# Reading a minibinder's interface with a Holophagaceae carrier domain

The target was a carrier domain-containing protein from Holophagaceae, possibly one domain of a longer chain: MDVFYQKLREILECEDVRRDSDIGDFENWDSLGVLTILAMIDSEYKVALSSEEFLTVRRVGDLEDLLRAKLGR

The starting design was an 86-residue helical minibinder: SSESSEESREELKEALRSILKEARRVRKSIEKSGDPEKREKFRKALEEFLEVFEKFLSSEDPDDEDLISEFKEALEMFAEFLKELQ

Computed backbone of the complex, before any changes:
């Protein structure tokens, strides 16, 4: 998951992106940021997250957990 | 025609990356200018594109050719919109 956090730091333009980071703290977690994150996940992992699933994300770790669930149990 | 199908998928991935790079550049330009009309136009266009992208992600059949075609059309429309704002 190092690549996941590396890509997120690039997209969010923030060095401090941790599992317990609140998504509300990121200025770039807006519509363009969300689109870019979803596109990154599709490109890197071949995973498509639904709108419903993405709405459950409050911390970065929630998104990581969704990704891990899609990749394997 | 598997060659045509694969070429379309790779073309879409490249187009998406290019469009997102351009969209980020356009957003920064609008923020620097402070133009509220361009900001609202950009927000609305991005929202419309995101709706199509979310439909694509929520599809029960990720290989649905009609949905892939709809997404490609949305990419082209958004790319044209970004050119208009430049």
């Amino acid at each position: 998951m190092d690549v996941f956090y590396q890509k997120l730091r690039e997209i969010l333009e923030c060095e401090d992106v941790r599992r317990d980071s609140d998504i509300g703290d990121f200025e770039n977690w807006d519509s363009l940021g969300v689109l870019t994150i979803l596109a990154m996940i599709d490109s890197e992992y071949k995973v498509a997250l639904s709108s419903e699933e993405f709405l459950t994300v409050r911390r970065v770790g929630d998104l990581e957990d969704l990704l891990r669930a899609k990749l394997g149990r | 025609s598997s060659e045509s199908s694969e070429e379309s998928r790779e073309e879409l991935k490249e187009a998406l990356r290019s469009i997102l790079k351009e969209a980020r550049r356009v957003r920064k330009s609008i923020e620097k200018s402070g133009d509220p009309e361009k900001r609202e136009k950009f927000r609305k266009a991005l929202e419309e594109f995101l709706e199509v992208f979310e439909k694509f992600l929520s599809s029960e059949d990720p290989d649905d050719e009609d949905l892939i075609s709809e997404f490609k059309e949305a990419l082209e429309m958004f790319a044209e919109f970004l050119k208009e704002l430049q």

The binder's first two helices lay across a helical patch formed by the target's L32, L35, L38 and A39, with serines and the acidic E13, D30 and D42 around it. All structures and effects on binding described here were estimates from structure prediction, not measurements. Edits always refer to the binder, and target residues are identified as such.

## The helices over the nonpolar patch

The first round combined R17->F/L20->N/F53->N. R17 had hydrogen-bonded to target S43, L20 had rested on target L35, and F53 had covered target L35, L38 and A39. The variant ranked worse than the start and had no reliable placement on the target. Putting two polar amides against a greasy surface was a plausible cause.

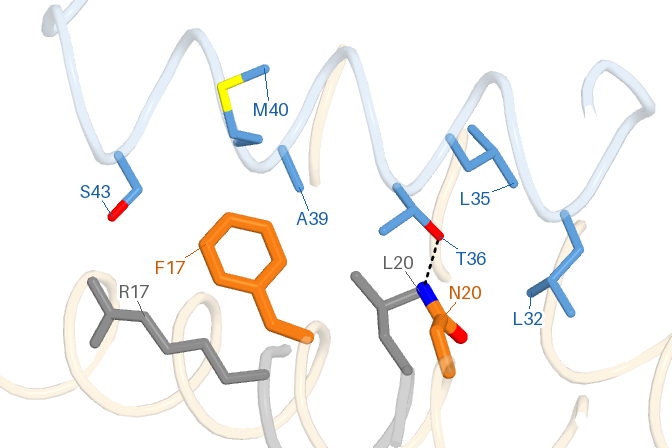
L20->N and R17->F near target L35, A39 and S43, with old side chains gray, new ones orange and target residues blue. Dashes in these pictures mark polar contacts in a single prediction; some don't hold up in repeat predictions, and the text doesn't count them.

Next came A23->L/R24->G/E54->Q. A23 had sat against target L32, R24 had grazed target E10, I11 and E13, and E54 had hydrogen-bonded to target S51. A large loss was predicted, and the binding mode became uncertain. Leucine may have crowded a small space, or glycine may have loosened the helix.

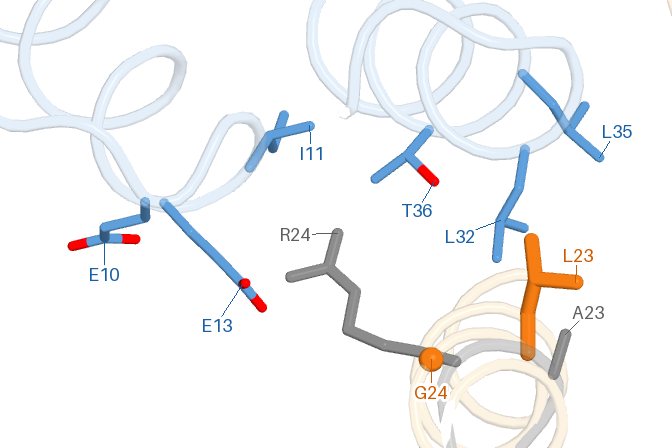
R24->G and A23->L, laid onto the earlier pose, near target E13, L32 and T36.

L50->D/L57->Q replaced one leucine lying on target L35 and another skimming target L38 and A48. This design ranked better and became the current lead. D50 still met target L35, Q57 lightly touched target D42, A48 and L49, and the binder's F42 and L46 gained packing on target L32 and L35, respectively. Glutamine perhaps suited the exposed edge, though the contacts did not explain why aspartate was tolerated.

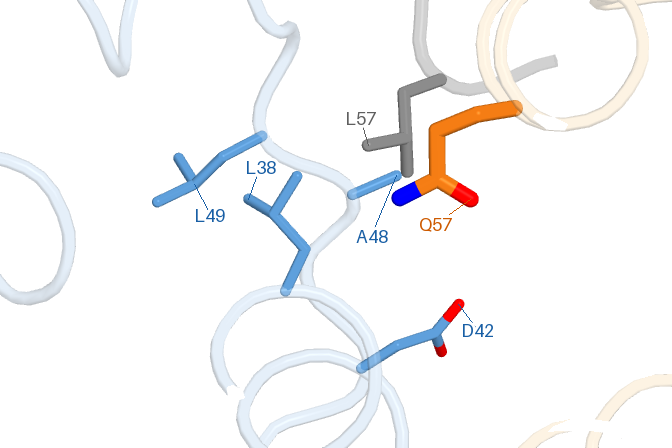
L57->Q beside target L38, D42, A48 and L49.

In L20->A/F49->Y/Q57->F, L20 had packed against target L35, while F49 had only brushed that residue and Q57 the edge near target A48. The result was expected to be a far weaker binder. No dependable pose emerged, but alanine could have left a gap over target L35.

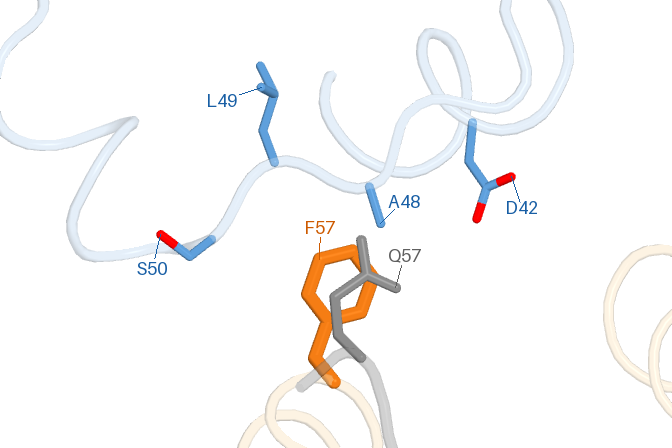
Q57->F, laid onto the earlier pose, near target D42, A48 and L49.

L20->F/F53->Y enlarged two residues that both leaned on target L35. The pair was predicted to be very harmful, and the complex could not be placed with confidence. A rigid ring at position 20 might not have fitted, although the two edits were not separated here.

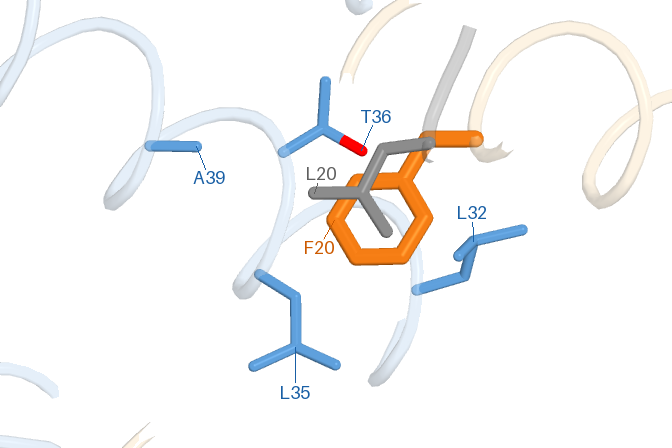
L20->F among target L32, L35, T36 and A39.

## The second helix and target S31 to S51

E54->L altered a single residue, which in the current lead only grazed target S51. It ranked worse. Leucine made the same faint contact, so it apparently gave up a water-friendly side chain without gaining any packing.

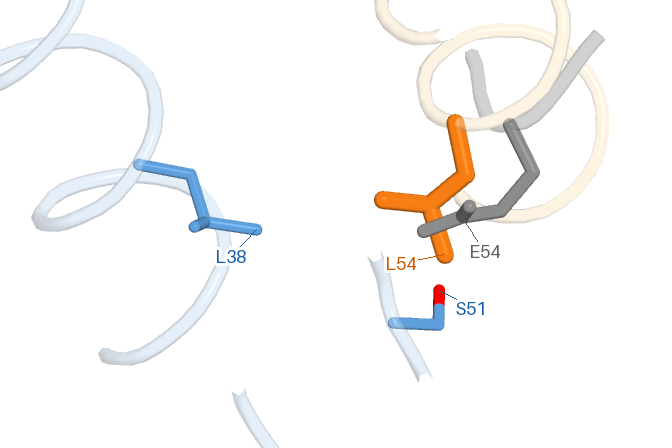
E54->L near target L38 and S51.

D50->L/E54->F changed that glutamate again, along with the aspartate resting on target L35. This was a predicted gain, and both edits were carried forward. L50 packed against target S31, V34 and L35, and the new ring reached the target's L38, S50, S51 and F54. Broader nonpolar coverage was the likely reason, with the credit undivided between the two edits.

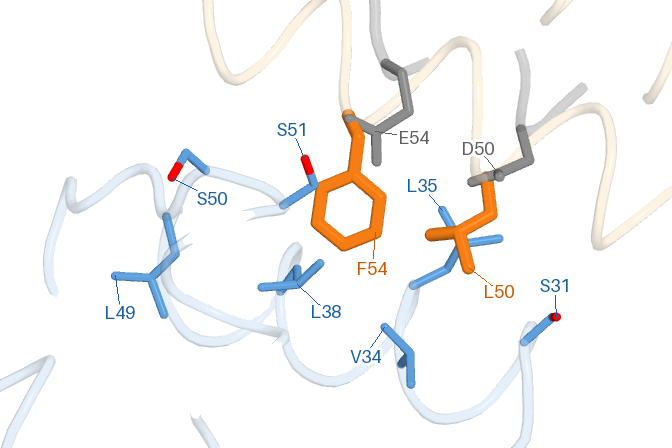
E54->F and D50->L against target V34, L35, L38 and S51.

The following round tried A23->V/R27->D/L50->I. A23 and R27 had both touched target L32, R27 had formed a salt bridge with target D30, and L50 had spanned target S31, V34 and L35. The edits were expected to reduce affinity sharply. The salt bridge vanished, I50 missed target V34, and the binder's F42 left target L32. Facing target D30 with another acid probably contributed.

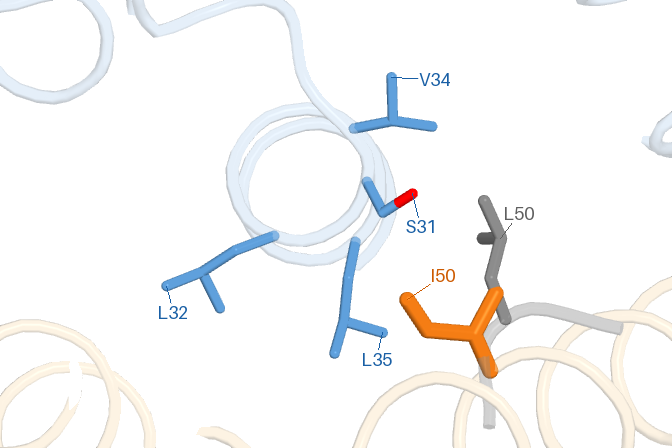
L50->I beside target S31, V34 and L35.

L46->M/F54->S exchanged a leucine on target L32 and the ring lying across target L38, S50, S51 and F54. A loss was predicted. M46 added contact with target S31, while S54 offered only a hydrogen bond to target S51, which seemed a poor trade for the ring's packing.

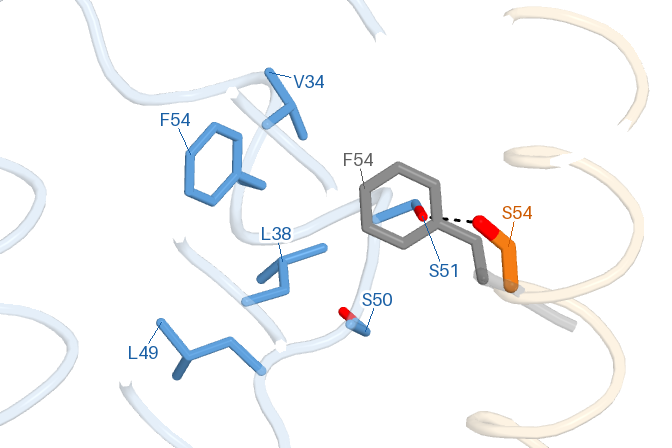
F54->S near the target's L38, S50, S51 and F54.

With K13->H/L50->V, the residues replaced were a lysine salt-bridged to target D42 and the leucine over target S31, V34 and L35. The design ranked far worse. H13 kept just a hydrogen bond to target D42, and V50 scarcely reached target S31 and L35. Lost charge pairing, lost packing or both could have been responsible.

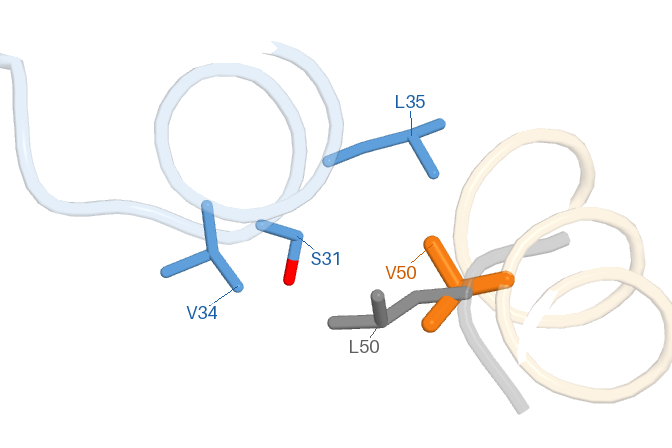
L50->V near target S31, V34 and L35.

F53->Y, now on its own, added a hydroxyl to the ring on target L35 and L38. It was predicted to be helpful and joined the current lead. Y53 kept the same partners, and the binder's E31 came near the like-charged target E27, so the contacts did not explain the gain. The result did cast suspicion on L20->F in the earlier pairing, although the background had since changed.

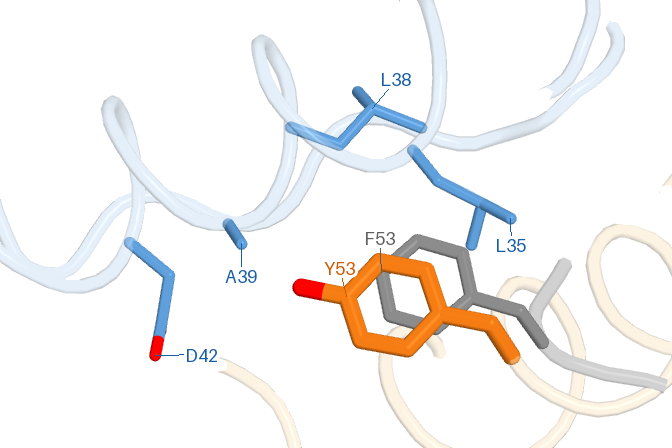
F53->Y among target L35, L38, A39 and D42.

## The acidic rim and its neighbours

K28->L/L50->M/Q57->L involved a lysine paired with target E13, the leucine on target S31, V34 and L35, and a glutamine against target A48. This variant was expected to be a much weaker binder. L28 found no stable partner, M50 missed target V34, and L57 made only glancing contacts. All three positions lost something, which probably outweighed the extra packing gained by the binder's L46.

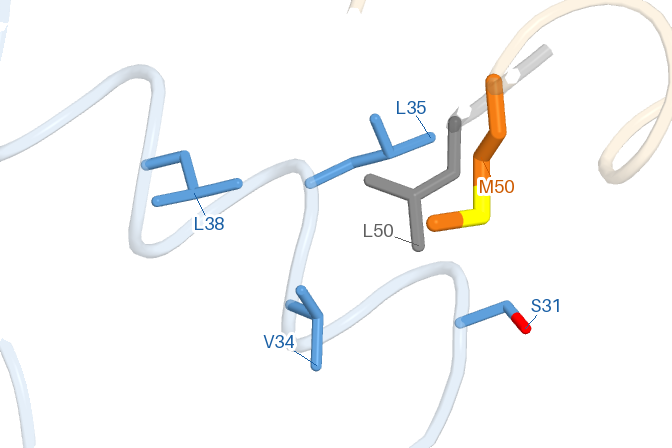
L50->M near target S31, V34, L35 and L38.

Then came R27->K/E47->A/F49->L. R27 had engaged target D30 and L32, E47 had brushed target S31, and F49 had lain on target L35. The set was expected to enhance affinity and became the current lead. K27 preserved both contacts and added a hydrogen bond to target N28, while A47 and L49 kept their predecessors' partners. The binder's R17 and R24 also gained packing on target S43 and E13, respectively. A better fit along the rim was plausible, but no edit was isolated.

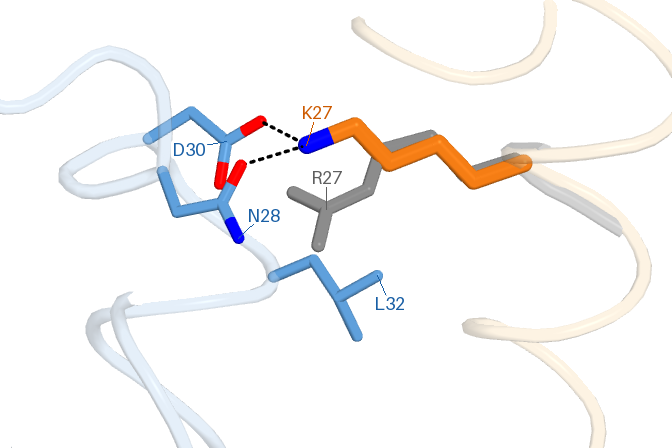
R27->K beside target N28, D30 and L32.

R24->Y removed an arginine that hydrogen-bonded to the backbone of target E10 and I11 and formed a salt bridge with target E13. The swap was predicted to be harmless, ranking about level, and was not kept. Y24 packed on target L32 and T36 and hydrogen-bonded to the latter, apparently replacing one set of contacts with another of similar worth.

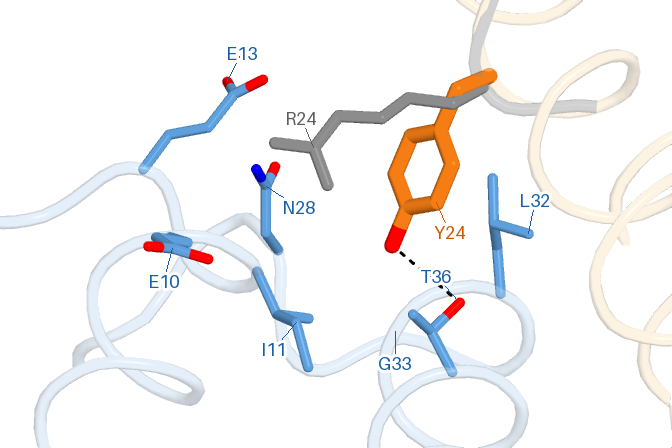
R24->Y among target E10, I11, E13, L32 and T36.

K13->H/R24->D/F54->H changed the partners of target D42 and E13, together with the ring over target L38 and S51. It ranked far worse and yielded no trustworthy pose. Removing two salt bridges, adding an acid near target E13 and making the ring more polar could each have hurt.

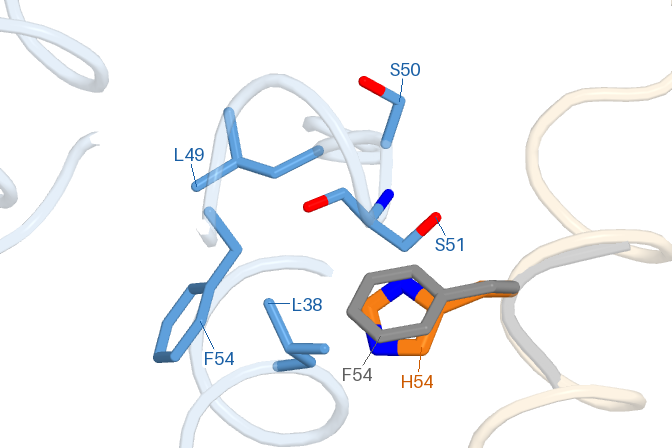
F54->H near the target's L38, S50, S51 and F54.

R17->Y/L20->V replaced the arginine against target S43 and the leucine on target L35. The outcome was a large predicted loss. Y17 only skimmed target A39 and M40, yet V20 touched target L32, L35 and T36, and the binder's L16 gained packing. The contacts did not readily explain the drop, though valine is less at home in a helix than leucine.

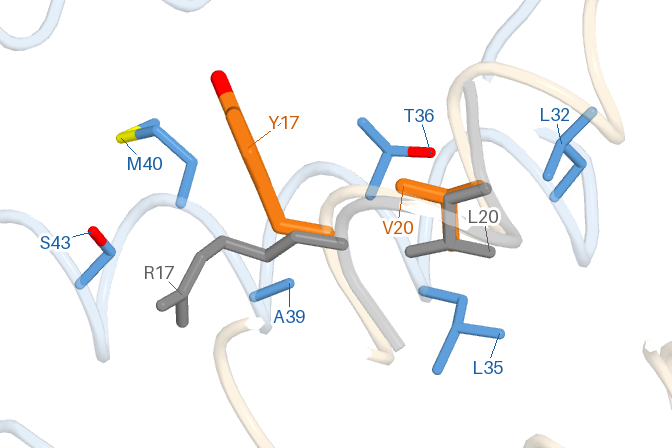
L20->V and R17->Y near target L35, T36, A39 and S43.

## The assembled interface

The best design came from round 13 and differed from the start by R27->K/E47->A/F49->L/F53->Y/E54->F/L57->Q. It ranked far better than the start, with a confidently predicted interface: SSESSEESREELKEALRSILKEARRVKKSIEKSGDPEKREKFRKALAELLEVYFKFQSSEDPDDEDLISEFKEALEMFAEFLKELQ

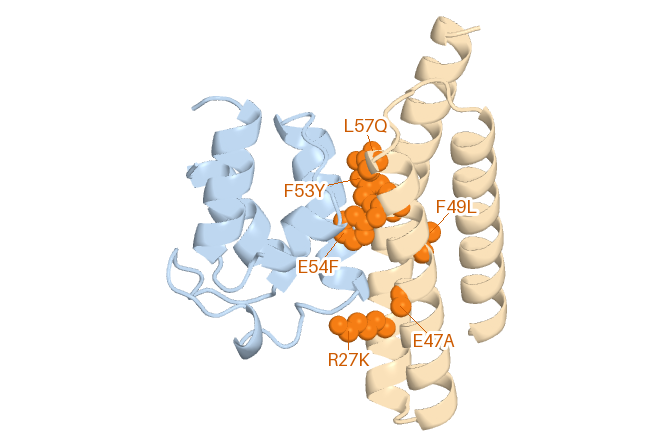
The final complex, with the target pale blue, the binder pale orange and side chains that differ from the start as orange spheres.

The predictions favored a nonpolar centre, with the binder's L20, L49, L50 and Y53 around target L35, and its A23, F42 and L46 on target L32. Tyrosine was preferred to phenylalanine at position 53, and phenylalanine at 54 extended the packing toward target L38 and S51. At the rim, they favored positive side chains at 13, 27 and 28, facing target D42, D30 and E13, and glutamine at 57. Position 24 accepted either arginine or tyrosine.

The changes to avoid, on these predictions, were acids facing the acidic rim, replacing L20, enlarging A23, and putting isoleucine, valine or methionine at 50. Each appeared only alongside other edits, so these cautions remained inferences.